The target is an Alphaproteobacteria protein annotated as avidin, and the binder is an antibody Fv. The site lies mostly on the target's strands, with some loop residues, and mixes charged, polar and small nonpolar side chains.

Target sequence: MKKFLACALFLGAAFVTPAQAQTVRAGTYNVEGTNLDGSAYKGTAKISLTSETTCAIEWKTGSSTSSGICMLYGDSFAAGYVLGKAVGLVVYKVNDDGSLEGAWTISGKDGSGTENLTPQ

Starting Fv: VH: EVQLVQSGAEVKKPGESLRISCKGSGYSSTFPNISWVRQMPGKGLEWMGRILTWFNLINYSPSFQGHVTLSADKSISTAYLQWSSLKASDTAIYYCARQDYTLYRGLDSWGQGTLVTVSS VL: DIQMTQSPSSLSASVGDRVTITCRASQSISSYLNWYQQKPGKAPKLLIYAASTLQSGVPSRFSGRLSGTDFTLTISSLQPEDFATYYCQQSYGGTGTFGQGTKVEIK

The predicted pose of the binder on its target:
Amino acid sequence: MKKFLACALFLGAAFVTPAQAQTVRAGTYNVEGTNLDGSAYKGTAKISLTSETTCAIEWKTGSSTSSGICMLYGDSFAAGYVLGKAVGLVVYKVNDDGSLEGAWTISGKDGSGTENLTPQ
Amino acid sequence: EVQLVQSGAEVKKPGESLRISCKGSGYSSTFPNISWVRQMPGKGLEWMGRILTWFNLINYSPSFQGHVTLSADKSISTAYLQWSSLKASDTAIYYCARQDYTLYRGLDSWGQGTLVTVSS
Amino acid sequence: DIQMTQSPSSLSASVGDRVTITCRASQSISSYLNWYQQKPGKAPKLLIYAASTLQSGVPSRFSGRLSGTDFTLTISSLQPEDFATYYCQQSYGGTGTFGQGTKVEIK
């Protein structure tokens, strides 16, 4: 549920505080995901905050590593990443418990995979 | 606490279209991810597919790919299962169930089922 | 495509008996296996997820184990309310194949 809190005066309305920002926790996460072919994968990811709304993220899945930059916007947390020559995008929904539910795509392929991050 | 309420029983003829619904309530955040499960008379459970409702991302069982369509309208917390042309072999009970955002937690809340009878 | 072979297809047992139901996956699915109970005329109910984790509110007489691609559901002391059909389901990789089911009848 997305809440907007804004500090605005109304005529006959209460003050509205600024929208509640979703907080992405820095740290290490367990990765569980689904490849485009439906096969599962596991790993870890590390999120390092670079501002209130930006971060760096590094994945280790199997023998692969990849890195990217990310941005928080509303209840979404989006990352752009590079894997070899491919460029990818992932969007995560930020849950109240700190977990991230994600869908991703990668250049040169059709369709979307999934990826969930749970804090360690 | 999550409740899924399905639309009522349907009696149809082969070749007719049909859309059945699954309305959710009692969740603390966004409308949950939904799987659909068929149970033919006297038979076991068959997974038909799932929709990740926040992303509108759908995975179909190969057995149902092209025969049914899954969709959702988050604004009214409702998921749909749809046929463009029913067959007599579509006679079954159809369940919707909450797909936990982690893939390994299973289907932890189920609708009451919708009986679809297709006969000439 | 992942196939789940569930056995036995049915069994009869007395109250107090230990009952074991097995599922075998056609390939490795890690611990992505769930167990459900379904009583006549009712929707299925999740008992166990992640092969061995008991769902909230499920009695402790139910347990699950895995060894490779073999999974078992055990009811340590069968109760009258355990008369039902039981299903395994793989949840590997976003698909959800069910086993054929095991009907448990109470003598």

Numbering runs sequentially along each chain. Every structure and change in binding here is predicted, and none is measured. Each variant is compared with the parent sequence, the best design so far, beginning with an Fv that the model cannot place with confidence.

Q: What does heavy-chain p.Asn56Asp/p.Tyr101Phe do, in CDR-H2 and CDR-H3?

A: Computed binding goes down. One mutation adds a negative charge and the other removes a hydroxyl, but neither design docks reliably, so contacts offer no explanation.

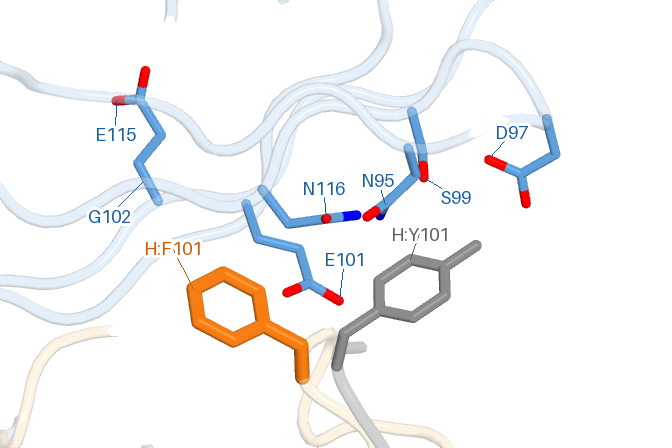
Heavy-chain p.Tyr101Phe near target Glu101 and Asn116, with the old side chain gray, the new one orange and target residues blue. In every panel, a dashed line is a polar contact in that particular model; the description keeps to bonds found in a majority of the models.

Q: What about heavy-chain p.Arg105Tyr in CDR-H3 with light-chain p.Ser30Asp in CDR-L1?

A: The pair outperforms in silico and becomes the parent sequence. A credible pose emerges: heavy-chain Tyr105 rests against target Glu32 and hydrogen-bonds to it and to target Asn116, while light-chain Asp30 forms a salt bridge with target Lys42. Either mutation, or both, could be responsible.

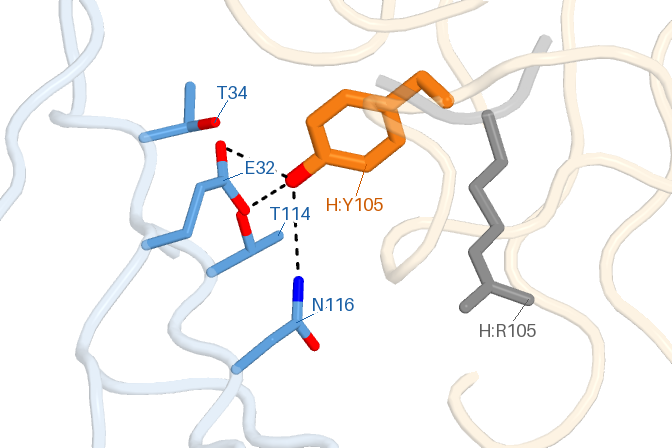
Heavy-chain p.Arg105Tyr beside target Glu32 and Asn116.

Q: How does heavy-chain p.Phe55Leu fare in CDR-H2?

A: It comes out far behind in the prediction. The ring lies over target Glu101, Gly102 and Ala103, whereas the leucine variant has no dependable pose. Glycine and alanine leave a shallow surface that may suit a flat ring better than a branched chain.

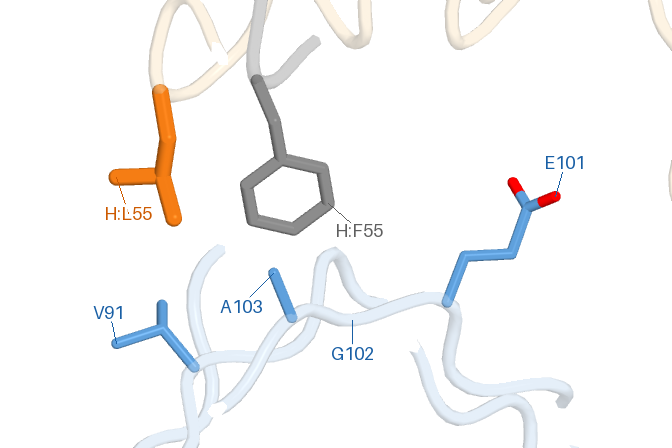
Heavy-chain p.Phe55Leu with target Val91, Glu101, Gly102 and Ala103.

Q: What happens with heavy-chain p.Thr102Arg in CDR-H3?

A: Computed binding goes up, and the mutation is carried forward. Threonine has no lasting contact, but the long, positive arginine makes a salt bridge with target Asp97 and a hydrogen bond to target Ser99. Heavy-chain Ser29 and Tyr101 also gain hydrogen bonds, to target Asp96 and Thr118 respectively.

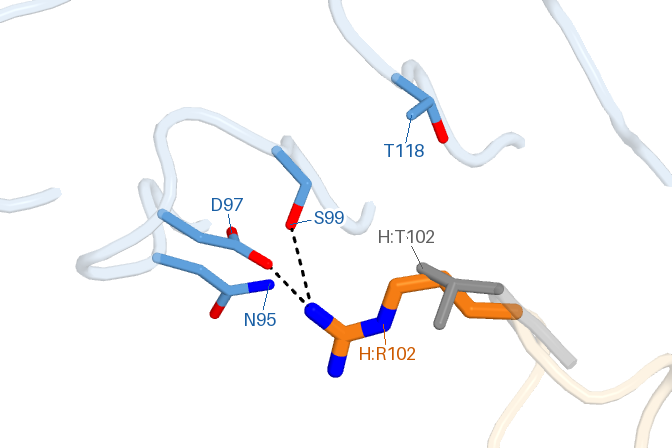
Heavy-chain p.Thr102Arg near target Asp97 and Ser99.

Q: How does heavy-chain p.Phe55Gln compare?

A: It is inferior by the score. Glutamine keeps the ring's contacts with target Gly102 and Ala103 but loses target Val91 and Glu101, suggesting poorer coverage of the patch. Heavy-chain Trp54 picks up target Tyr92, but hydrogen bonds to target Asp96, Ser99 and the Ala40 backbone disappear.

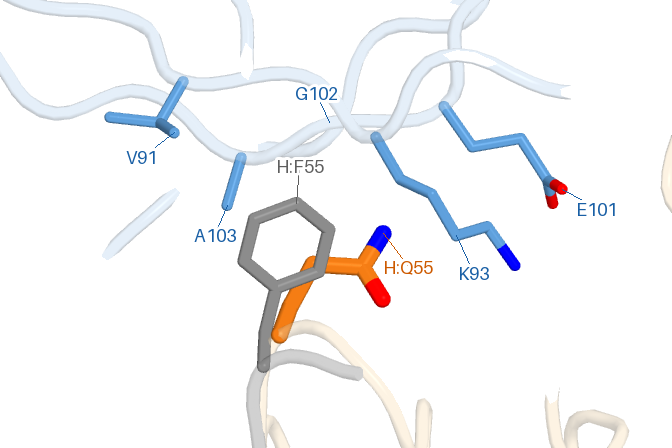
Heavy-chain p.Phe55Gln with target Val91, Glu101, Gly102 and Ala103.

Q: And heavy-chain p.Phe55Arg?

A: This variant underperforms badly in silico. The ring's packing gives way to an uncertain pose. Although target Glu101 offers an opposite charge, a flexible, charged side chain seems a poor substitute over this largely nonpolar patch.

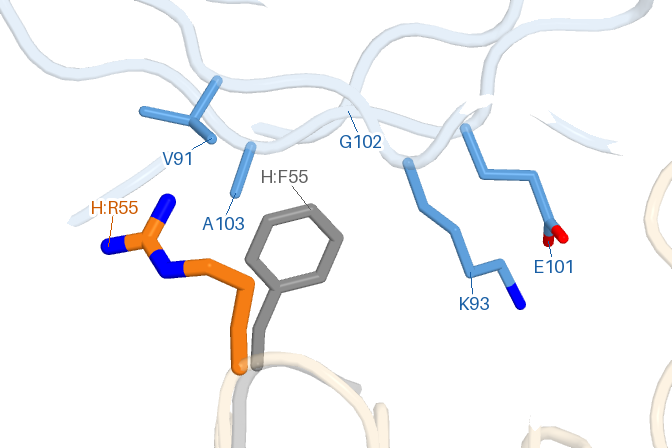
Heavy-chain p.Phe55Arg near target Val91, Lys93 and Glu101.

Q: What follows from heavy-chain p.Leu57His in CDR-H2?

A: Computed binding goes down. Leucine only grazes target Ala103 and Ser112, while histidine hydrogen-bonds to target Ser112 and presses against it and target Thr114. Yet hydrogen bonds to target Asp96, Ser99 and the Ala40 backbone are lost, so the local gain may come at the expense of the wider fit.

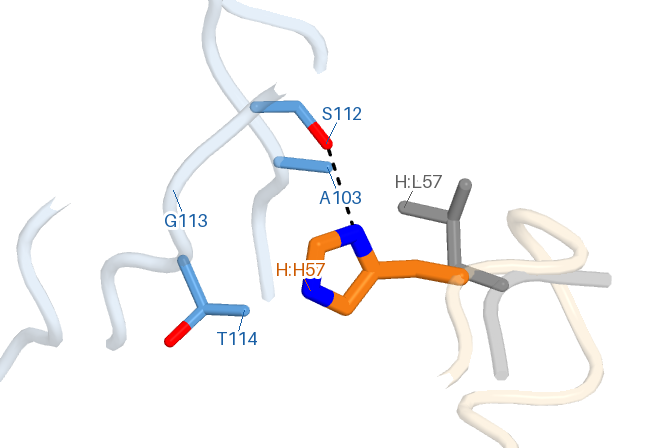
Heavy-chain p.Leu57His beside target Ser112 and Thr114.

Q: What comes of heavy-chain p.Trp54Lys in CDR-H2 with light-chain p.Gly93Gln in CDR-L3?

A: The pair is far inferior by the score. In the parent sequence, tryptophan leans on target Asp75 and Lys93, and glycine brushes target Thr34, Gly38 and Ala40. The variant cannot be placed confidently. Trading a broad ring for a positive charge beside target Lys93 could be costly, as could crowding at the glycine.

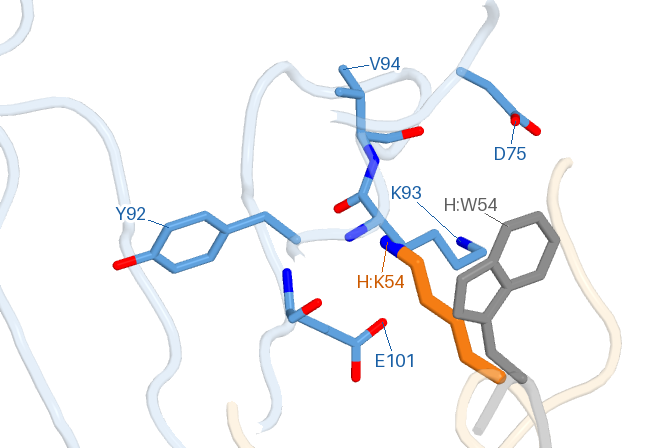
Heavy-chain p.Trp54Lys, laid onto the parent sequence's pose, near target Asp75 and Lys93.

Q: Where does light-chain p.Tyr32Thr, in CDR-L1, leave the design?

A: It comes out behind in the prediction. Tyrosine hydrogen-bonds to target Glu32 and lies against target Lys42, while threonine, probably too short, holds neither. Hydrogen bonds from the heavy chain to target Asp96 and Thr118 also go.

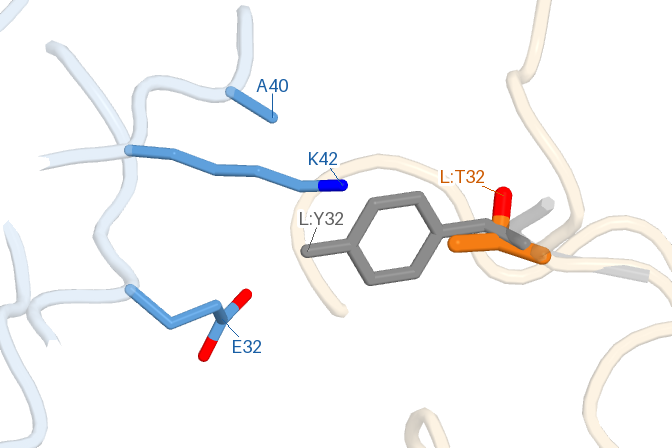
Light-chain p.Tyr32Thr with target Glu32, Ala40 and Lys42.

Q: How about heavy-chain p.Asn33Thr in CDR-H1 with light-chain p.Gly93Val?

A: Together they underperform in silico. Threonine loses asparagine's hydrogen bond to target Glu101, and valine exchanges glycine's faint contacts for packing against target Ser39. Light-chain Tyr92 gains a backbone-to-backbone hydrogen bond with target Ala40, but heavy-chain bonds to target Glu32, Asp96 and Thr118 vanish. The two mutations' effects cannot be separated.

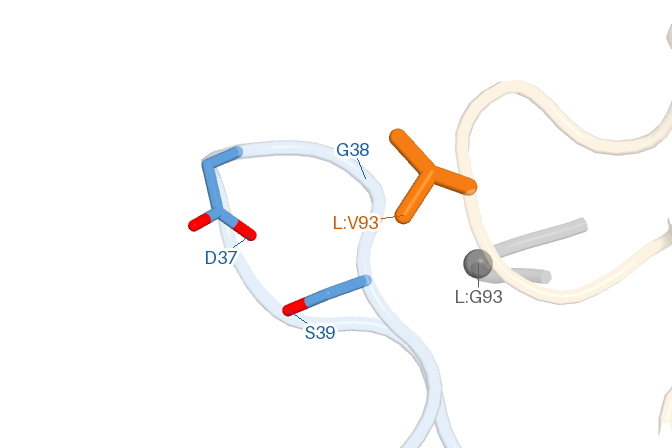
Light-chain p.Gly93Val near target Gly38 and Ser39, with the parent sequence laid onto the variant's pose.

Q: What does heavy-chain p.Tyr104Gln do in CDR-H3?

A: Computed binding is essentially unchanged, and the parent sequence stays. Both side chains merely skim target Lys42, so this ring appears to contribute little. The hydrogen bond from heavy-chain Ser29 to target Asp96 is lost without evident cost.

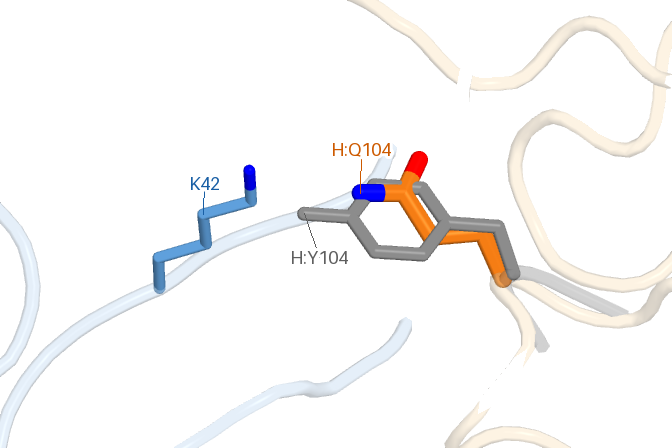
Heavy-chain p.Tyr104Gln beside target Lys42.

Q: What is the effect of heavy-chain p.Tyr101Asp?

A: Computed binding goes down sharply. Tyrosine sits against target Glu101 and Asn116 and hydrogen-bonds to target Thr118, but with aspartate no trustworthy pose remains. Losing the ring and placing a negative charge beside a glutamate probably both hurt.

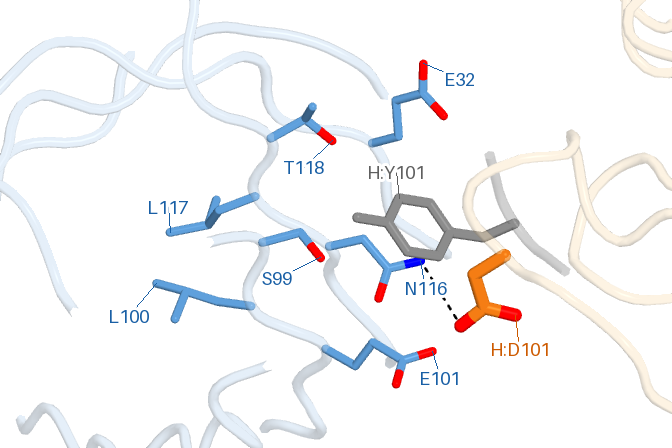
Heavy-chain p.Tyr101Asp with target Glu101, Asn116 and Thr118.

Q: How does heavy-chain p.Phe55Pro perform?

A: By the score it is greatly inferior. Of the ring's partners, proline retains only target Ala103, and hydrogen bonds from heavy-chain Thr30 to target Lys93 and heavy-chain Tyr101 to target Thr118 break. Proline covers less surface and may also distort the loop.

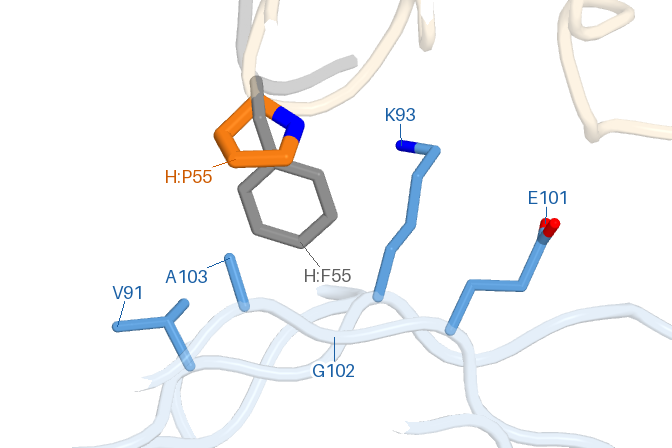
Heavy-chain p.Phe55Pro with target Val91, Glu101, Gly102 and Ala103.

Q: What does heavy-chain p.Tyr101Phe/p.Tyr104Lys bring?

A: It comes out ahead in the prediction and becomes the parent sequence. Phenylalanine keeps the packing against target Glu101 and Asn116 while giving up the hydrogen bond to target Thr118. Lysine replaces a glancing contact with a salt bridge to target Glu32, which heavy-chain Tyr105 releases. That bridge plausibly drives the gain, though neither mutation is tested alone.

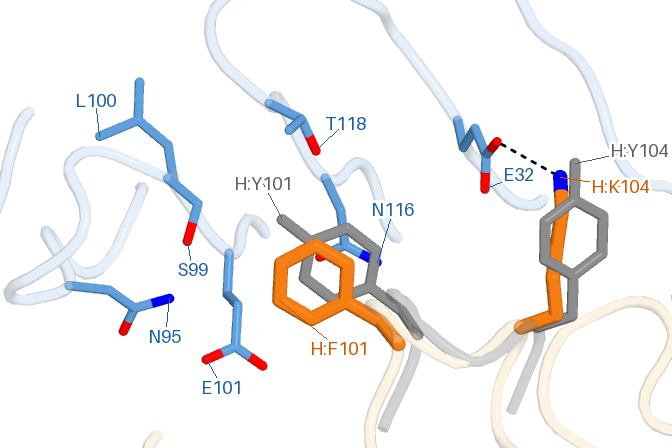
Heavy-chain p.Tyr101Phe/p.Tyr104Lys near target Glu32, Glu101 and Asn116.

Q: What results from heavy-chain p.Phe101Ala/p.Lys104Val?

A: The variant underperforms by a wide margin in silico. Alanine keeps target Asn116 but loses target Glu101, and uncharged valine hardly reaches target Glu32. Heavy-chain Trp54 also leaves target Ser76 and Val91, and heavy-chain Arg102 loses target Ser99. Removing a ring and a salt bridge together seems to loosen the neighboring contacts.

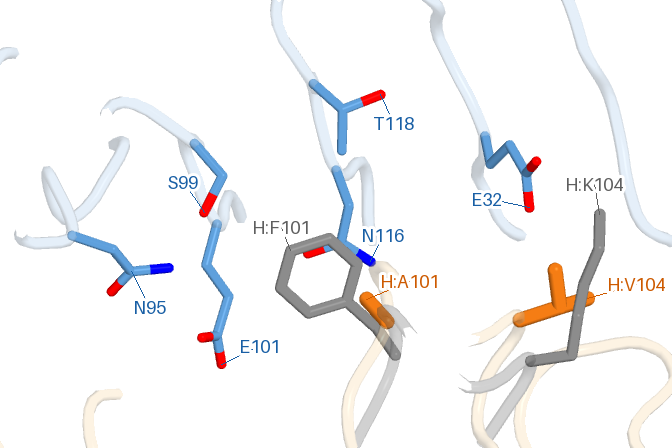
Heavy-chain p.Phe101Ala/p.Lys104Val near target Glu32, Glu101 and Asn116.

The best design overall carries heavy-chain p.Tyr101Phe/p.Thr102Arg/p.Tyr104Lys/p.Arg105Tyr and light-chain p.Ser30Asp. Its predicted binding is far better than that of the starting Fv, with moderate confidence in the interface.

Final Fv: VH: EVQLVQSGAEVKKPGESLRISCKGSGYSSTFPNISWVRQMPGKGLEWMGRILTWFNLINYSPSFQGHVTLSADKSISTAYLQWSSLKASDTAIYYCARQDFRLKYGLDSWGQGTLVTVSS VL: DIQMTQSPSSLSASVGDRVTITCRASQSIDSYLNWYQQKPGKAPKLLIYAASTLQSGVPSRFSGRLSGTDFTLTISSLQPEDFATYYCQQSYGGTGTFGQGTKVEIK

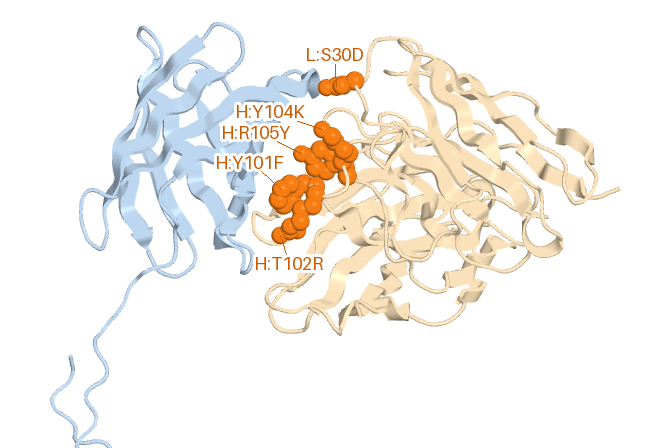
The whole final complex, with the target pale blue, the binder pale orange and side chains that differ from the start as orange spheres.

What does this target want from a binder? The predictions favor aromatic rings on its strands: heavy-chain Phe55 over target Val91, Gly102 and Ala103, a ring at heavy-chain position 101 against target Glu101 and Asn116, and light-chain Tyr32 reaching target Glu32. They also favor complementary charge, most clearly heavy-chain Arg102 at target Asp97.

With less certainty, because these positions change only in pairs, they favor heavy-chain Lys104 at target Glu32 and light-chain Asp30 at target Lys42. The same holds for heavy-chain Trp54 against target Val91 and Lys93, and for hydrogen bonds from heavy-chain Asn33 to target Glu101 and heavy-chain Tyr105 to target Asn116.

The predictions argue against non-aromatic replacements for heavy-chain Phe55, an acid at heavy-chain position 101, a short side chain at light-chain position 32, and possibly bulk at light-chain Gly93. They also caution against new local contacts, like those of heavy-chain His57, that cost hydrogen bonds elsewhere.